Substitutions in a minibinder against a bacterial flavin reductase family protein

The target was a bacterial protein of the flavin reductase family. Its site spanned helices, strands and loops, mixing aromatic side chains with many lysines and arginines.

Target sequence: MGFKNIEVRDLKENTIKLFADDWGLVTAGDFADFNTMTISWGGIGNLWNKPSTFIFIKPERYTFGFIEKHQSYTISFFDHEKYKDDLLVCGTKSGRDGDKLKETKLTSICLPSGEMAFKEARIIFECKIIYQDSLSAETTPDREKERYYKTGRFHKMYVGEITAIWCKENE

Starting binder, 74 residues: RSAMDELMEQARPLLVEKMKQGMIPPEYEELMDVAEELGNKKIAANGVLSQADIAEIVAIVEGYADEFVKENNQ

Computed backbone of the complex, before any changes:
């Protein structure tokens, strides 16, 4: 059972549910050296006439360096009920992500592009970064600074043009 | 392992438990950054991070997490 490529305009997912409820794994790197982390914040839309994802990554996360170096990433989404414990491991264990994957049911795969993702995903987005900038203290609401930015260290936002979408084939 | 590593290892399970319960999103790992900053301040002030300092910081982080949960329950 494998994946099929779909056109971006054929996407039929509830994108709020994908991010907020199911959570995703953001992965950057290649077969020799890659890193992944769990995210809940993000979305899918259109910027500069390019269908895109947007994601938020703290510079303190180990995956950050991989995203910066490669300027590309994938986002893998899963059946949340089946993989929620694995997503918790990938979202809460710091340091070397290779060790954390050994604690999960997840199997890394290399896509035809050379990007890394996971066999157990039901949908995979491949993204090439077209814009990035840090959230600003000046425009972030005081309530959110109190809740998420007590240290003054903000998420970096990435906008990634969708270059491929892979959907798990039934069966 | 360093005293900072011990602090982080004591604080993390508090967040993991709330995350398992769906009370906080994975992005609320911010409190680990807070724990690190407070630990560094203790080291800068005293030259060490004591067990009492670790307990104090863990209690502060737990209080912030509890406050977040209360606010999200409206």
């Amino acid at each position: 059972m494998g994946f099929k490529n779909i056109e971006v305009r054929d996407l039929k997912e509830n994108t709020i549910k994908l991010f907020a409820d199911d959570w995703g794994l953001v992965t950057a790197g290649d077969f020799a050296d890659f890193n992944t982390m769990t995210i809940s914040w993000g979305g899918i839309g259109n910027l500069w006439n390019k269908p895109s994802t947007f994601i938020f990554i703290k510079p303190e996360r180990y995956t950050f360096g991989f995203i910066e170096k490669h300027q590309s990433y994938t986002i893998s989404f899963f059946d949340h009920e089946k993989y929620k414990d694995d997503l918790l491991v990938c979202g809460t264990k710091s340091g070397r992500d290779g060790d954390k994957l050994k604690e999960t049911k997840l199997t890394s795969i290399c896509l035809p592009s050379g990007e890394m993702a996971f066999k157990e995903a039901r949908i995979i987005f491949e993204c090439k970064i077209i814009y990035q900038d840090s959230l600003s203290a000046e425009t972030t609401p005081d309530r959110e600074k109190e809740r998420y930015y007590k240290t003054g260290r903000f998420h970096k936002m990435y906008v990634g043009e969708i270059t491929a979408i892979w959907c798990k084939e039934n069966e | 392992r360093s005293a900072m590593d011990e602090l982080m290892e004591q604080a993390r399970p508090l967040l993991v438990e709330k995350m398992k319960q769906g009370m906080i999103p994975p992005e609320y790992e911010e409190l680990m950054d807070v724990a690190e900053e407070l630990g560094n301040k203790k080291i800068a002030a005293n030259g060490v991070l004591s067990q009492a300092d670790i307990a104090e910081i863990v209690a502060i982080v737990e209080g912030y997490a509890d406050e977040f949960v209360k606010e999200n329950n409206q």

All structures and binding effects reported here were computed, and none were measured.

At the start, the binder's first helix lay against target L88 and T92. Its second helix met target W23, S40 and W41 and presented acidic side chains to K58 and R61, while its third covered target R147, Y148 and K150. This design was the first lead, and each mutant was made from the current lead and compared with it.

Predicted binding by the E30W mutant trailed that of the current lead. Binder E30, in the second helix, had formed a salt bridge with target K58, packed against Y148 and Y149, and hydrogen-bonded to the backbone of K150 and T151. The mutant could not be placed reliably. Tryptophan was probably too bulky for this polar niche.

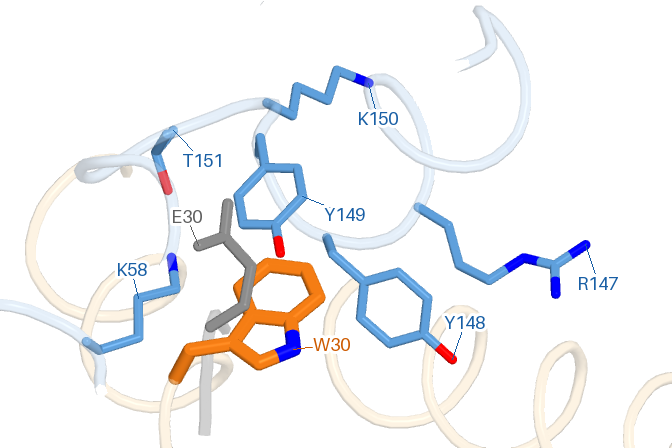
E30W near target K58 and R147 to T151, with the old side chain gray, the new one orange and target residues blue. Each close-up shows one of several predicted models, with close polar atoms joined by dashes; the description keeps to bonds found in a majority of the models.

After E37S, the binder was predicted to hold the target far more loosely than the current lead did, and its position became uncertain. Binder E37, further along the second helix, had only grazed target T151, so its contacts did not explain so large a loss.

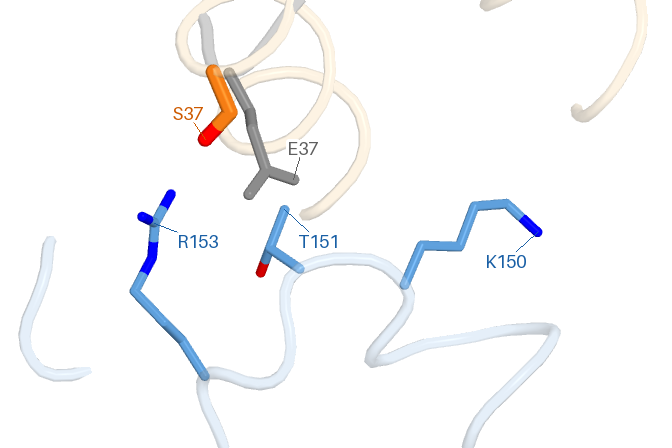
E37S laid onto the earlier design's pose, near target K150, T151 and R153.

My guess from the prediction was that M19S weakened binding. Binder M19, in the first helix, had rested against target L88 and T92. No dependable pose emerged with serine, which is short and polar and presumably could not replace that hydrophobic contact.

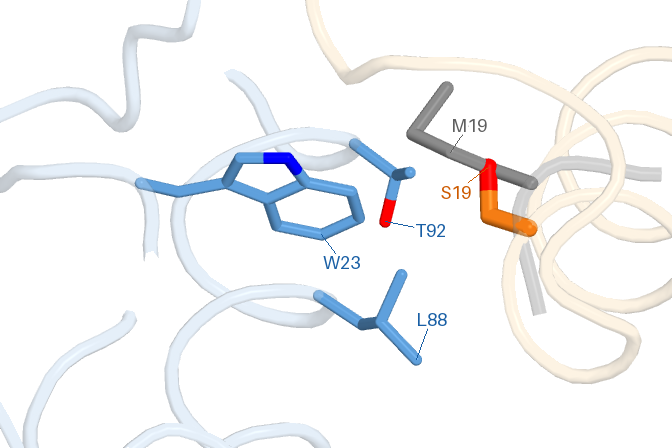
M19S near target W23, L88 and T92.

Next came E30Q+F68Y+E71D, which left predicted binding about the same. Binder Q30 gave up the K58 salt bridge, stayed against target Y148 and hydrogen-bonded to the R147 backbone instead of K150 and T151. In the third helix, Y68 kept the packing against target R147 and Y148 and added a hydrogen bond to Y148, whereas the shorter D71 lost the R147 salt bridge. Gains may have offset losses, but the substitutions were not separated, and none was kept.

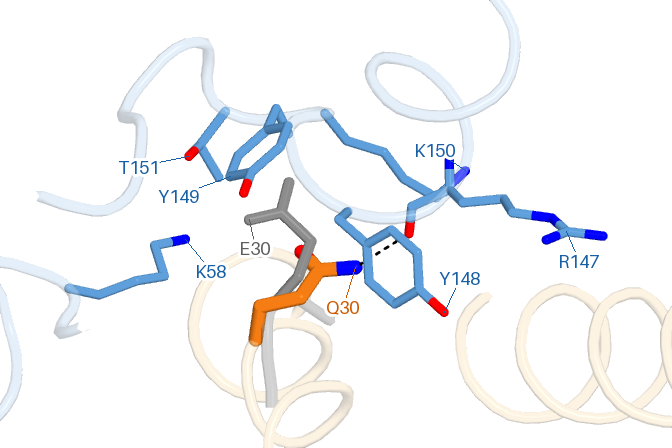
E30Q near target K58 and R147 to T151.

With E37N, predicted affinity fell, and the model gave no trustworthy placement. The faint contact with target T151 again explained little. Like serine, asparagine is neutral, so the binder may have missed a negative charge near this basic stretch of the target.

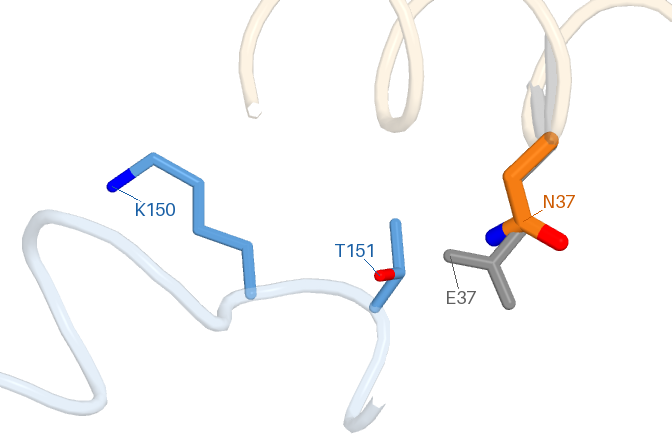
E37N laid onto the earlier design's pose, near target K150 and T151.

Modelled binding by the E37H+Y64S+N72A mutant fell short of the current lead's, with no settled pose. Besides replacing binder E37, it removed the Y64 ring that had lain against target K150 and the N72 amide that had hydrogen-bonded to target R147. Any of these changes could have contributed.

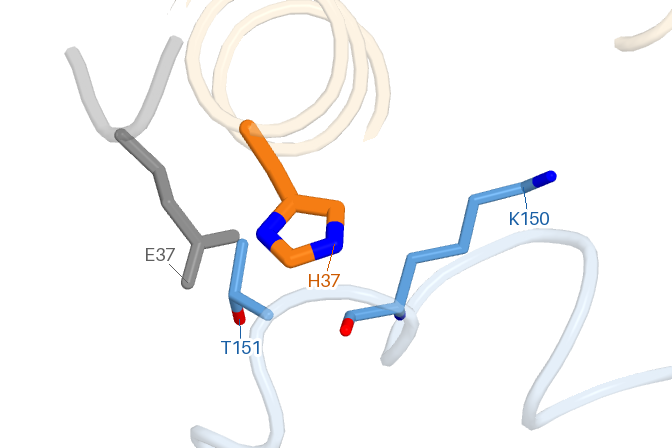
E37H near target K150 and T151.

After R12Q, the modelled binder held on about as tightly as the current lead. Binder R12, in the first helix, had hydrogen-bonded to the backbone of target T92, while glutamine only brushed T92 and K93. Contacts shifted elsewhere: binder E29 gained packing against T92, for example, and binder E27 lost a hydrogen bond to target W41. The arginine's bond appeared dispensable, but the lead was unchanged.

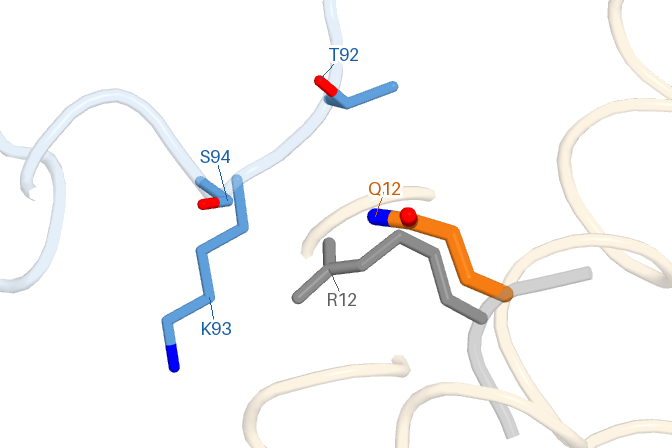
R12Q near target T92, K93 and S94.

I read the prediction for E37R as weaker binding. The light touch of binder E37 on target T151 gave way to an unresolved pose. Arginine put a positive charge near target K150 and R153, and the loss of the acid, common to every substitution here, remained a plausible cause.

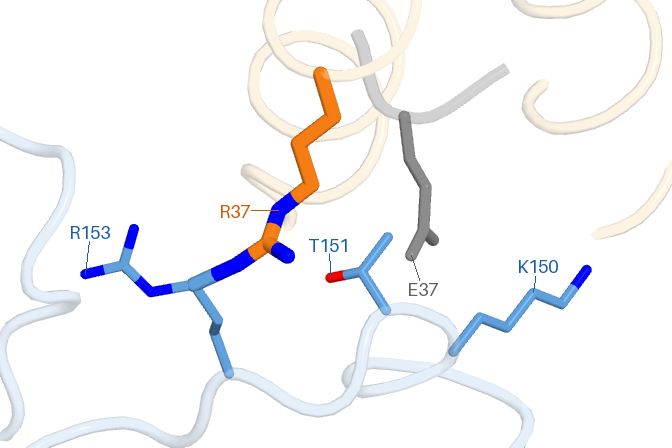
E37R near target K150, T151 and R153.

R12K was examined next, and computed binding was essentially unaffected. Lysine kept the hydrogen bond to the target T92 backbone and also packed against that residue, while binder E29 lost its packing against target R61. Position 12 seemed tolerant of different polar side chains. The lead retained arginine.

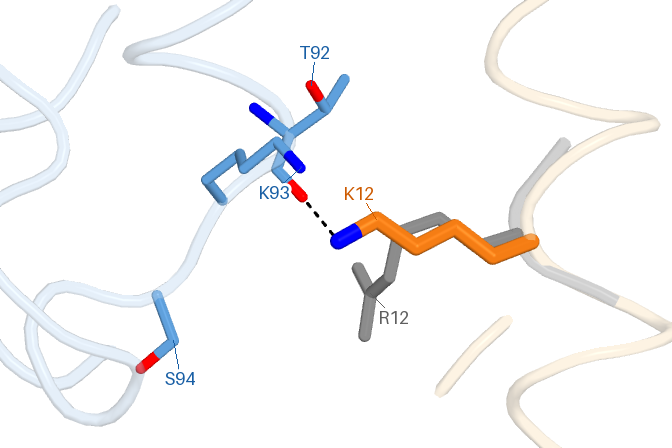
R12K near target T92, K93 and S94.

With E30D, expected affinity stayed about where it was. Aspartate kept the salt bridge to target K58 and packed against it, but no longer reached Y148 to T151. Those contacts were apparently not essential, and since the Q30 mutant had managed without the salt bridge, modest size and polarity may have mattered more than any one bond. E30 stayed in the lead.

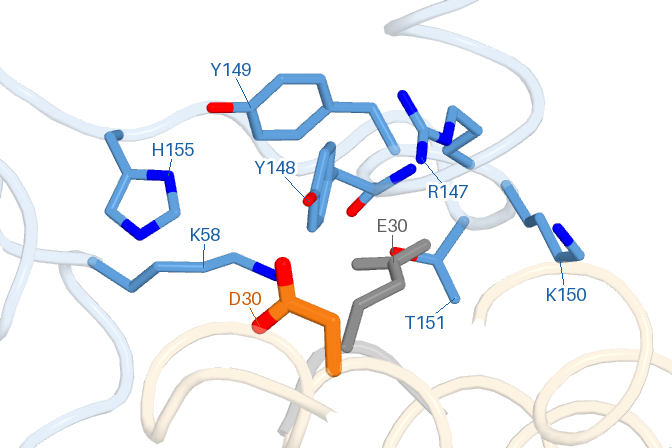
E30D near target K58, R147 to T151 and H155.

Predicted binding by the E30R mutant was weaker than the current lead's, and no clear binding geometry was found. Where glutamate had paired with target K58, arginine offered a like charge and a longer side chain. Both large residues tried here had now fared poorly, suggesting limited room.

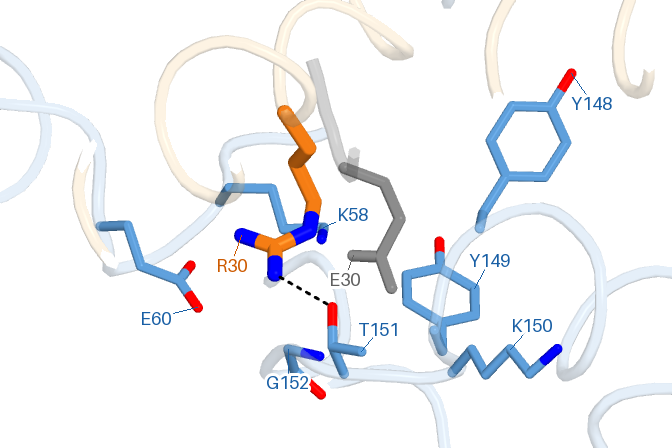
E30R near target K58, E60 and Y148 to G152.

After D33P, the binder was expected to grip more loosely than the current lead, and it could not be positioned with confidence. Binder D33 had formed a salt bridge with target K58, despite lying near the acidic E60. Proline removed that charge and, lacking a backbone NH, may also have distorted the second helix.

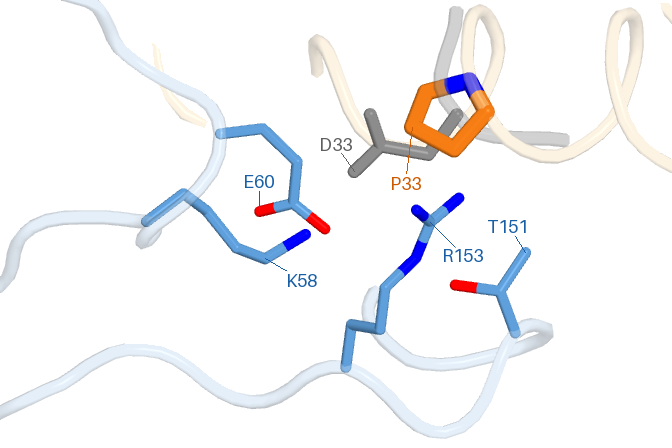
D33P near target K58, E60, T151 and R153.

Judging from the prediction, E27D+Y28N+D33I weakened binding greatly. Binder E27 had hydrogen-bonded to target S40 and W41, Y28 had packed against target Y148, and D33 had paired with target K58. The mutant shortened the first, stripped the ring from the second and neutralized the third. It gave no credible pose, and the loss could not be assigned to one substitution.

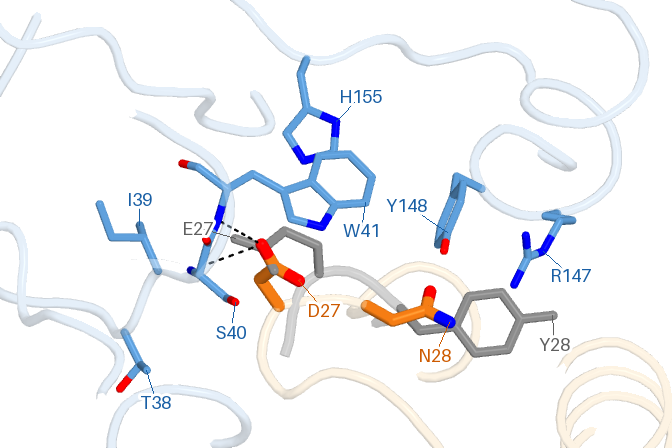
E27D and Y28N near target T38 to W41, R147, Y148 and H155.

R12H+I24T+E27Q was then examined, and predicted binding was greatly enhanced. Binder H12 packed against target T92 in place of the backbone hydrogen bond. In a binder loop, I24 had made no steady contact, and T24 just reached target W23 and S40. The residue at binder position 27 left target S40 and W41, and as glutamine it packed against and hydrogen-bonded to Y148.

The neighbours moved too. Binder P25 took over from P26 against target W23 and S40, binder M19 gained contact with W23, and binder Y28 left target Y148. This suggested that the start of the second helix had reseated, though no single substitution could be credited. All three were carried forward as the current lead.

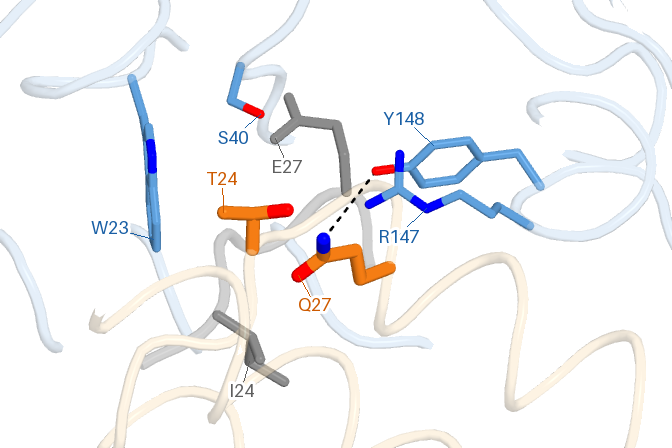
E27Q and I24T, with the old binder laid onto the new pose, near target W23, S40, R147 and Y148.

With D33R, predicted affinity fell sharply. In the current lead, binder D33 formed salt bridges with target K58, R61 and R153. Arginine lost these and packed against target E60 and R153, with its charge close to that of R153. Repulsion in this basic cluster was a likely cause, and the need for an acid fitted the proline and isoleucine mutants too.

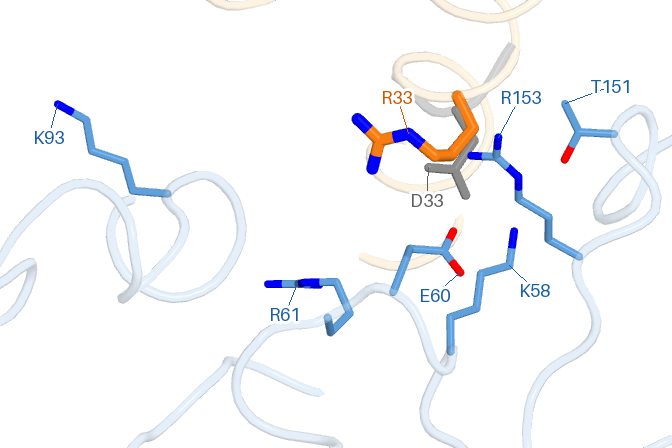
D33R near target K58, E60, R61, K93, T151 and R153.

Predicted binding by the P26E mutant surpassed that of the current lead. Binder P26, near the start of the second helix, had simply packed against target W41. Glutamate packed against S40 and W41, hydrogen-bonded to the backbone of both and to the S40 side chain, and binder P25 gained contact with target T38. The carboxylate seemed to fill the role E27 had originally played, offering hydrogen-bond acceptors that a proline side chain lacks. P26E was kept.

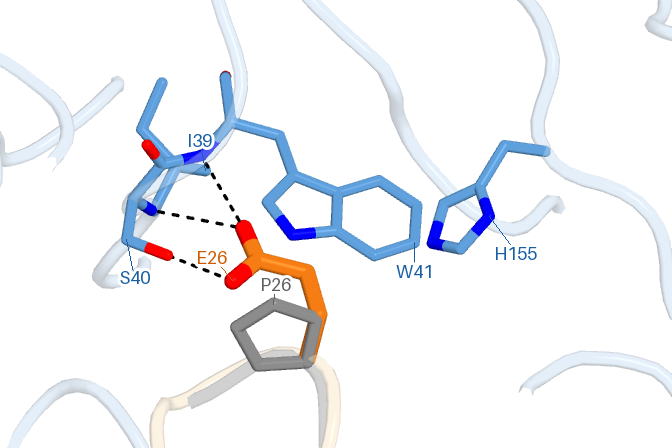
P26E near target I39, S40, W41 and H155.

The best design overall was therefore R12H+I24T+P26E+E27Q. It was predicted to bind far better than the starting binder, with a confidently modelled interface.

Final binder: RSAMDELMEQAHPLLVEKMKQGMTPEQYEELMDVAEELGNKKIAANGVLSQADIAEIVAIVEGYADEFVKENNQ

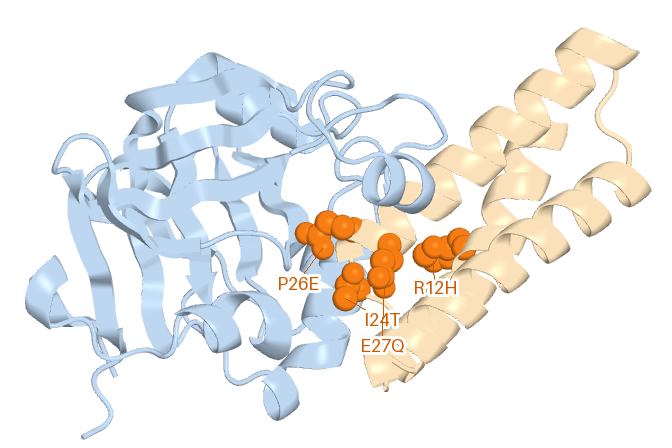
The whole final complex, with the target pale blue, the binder pale orange and side chains that differ from the start as orange spheres.

The predictions favored a binder whose second helix carried most of the interface. At its start, that meant glutamate at binder position 26 to bond with target S40 and W41, flanked by P25 against target W23 and T38 and Q27 against target Y148, although Q27 was never tested alone. Further along, they favored acids facing the target's basic residues: binder E29 at R61, E30 at K58, D33 at K58 and R153, and E36 at R153. Position 30 also accepted aspartate, and glutamine in combination. Glutamate was preferred at 37, for reasons its contacts left unclear.

On the flanks, the predictions favored hydrophobic M19 against target W23, L88 and T92, while binder position 12 tolerated several polar residues. The third helix kept Y64 against target K150, F68 against R147 and Y148, and E71 paired with R143 and R147, though none was varied singly. They disfavored arginine at binder positions 30, 33 and 37, tryptophan at 30, proline at 33, serine at 19, and serine or asparagine at 37.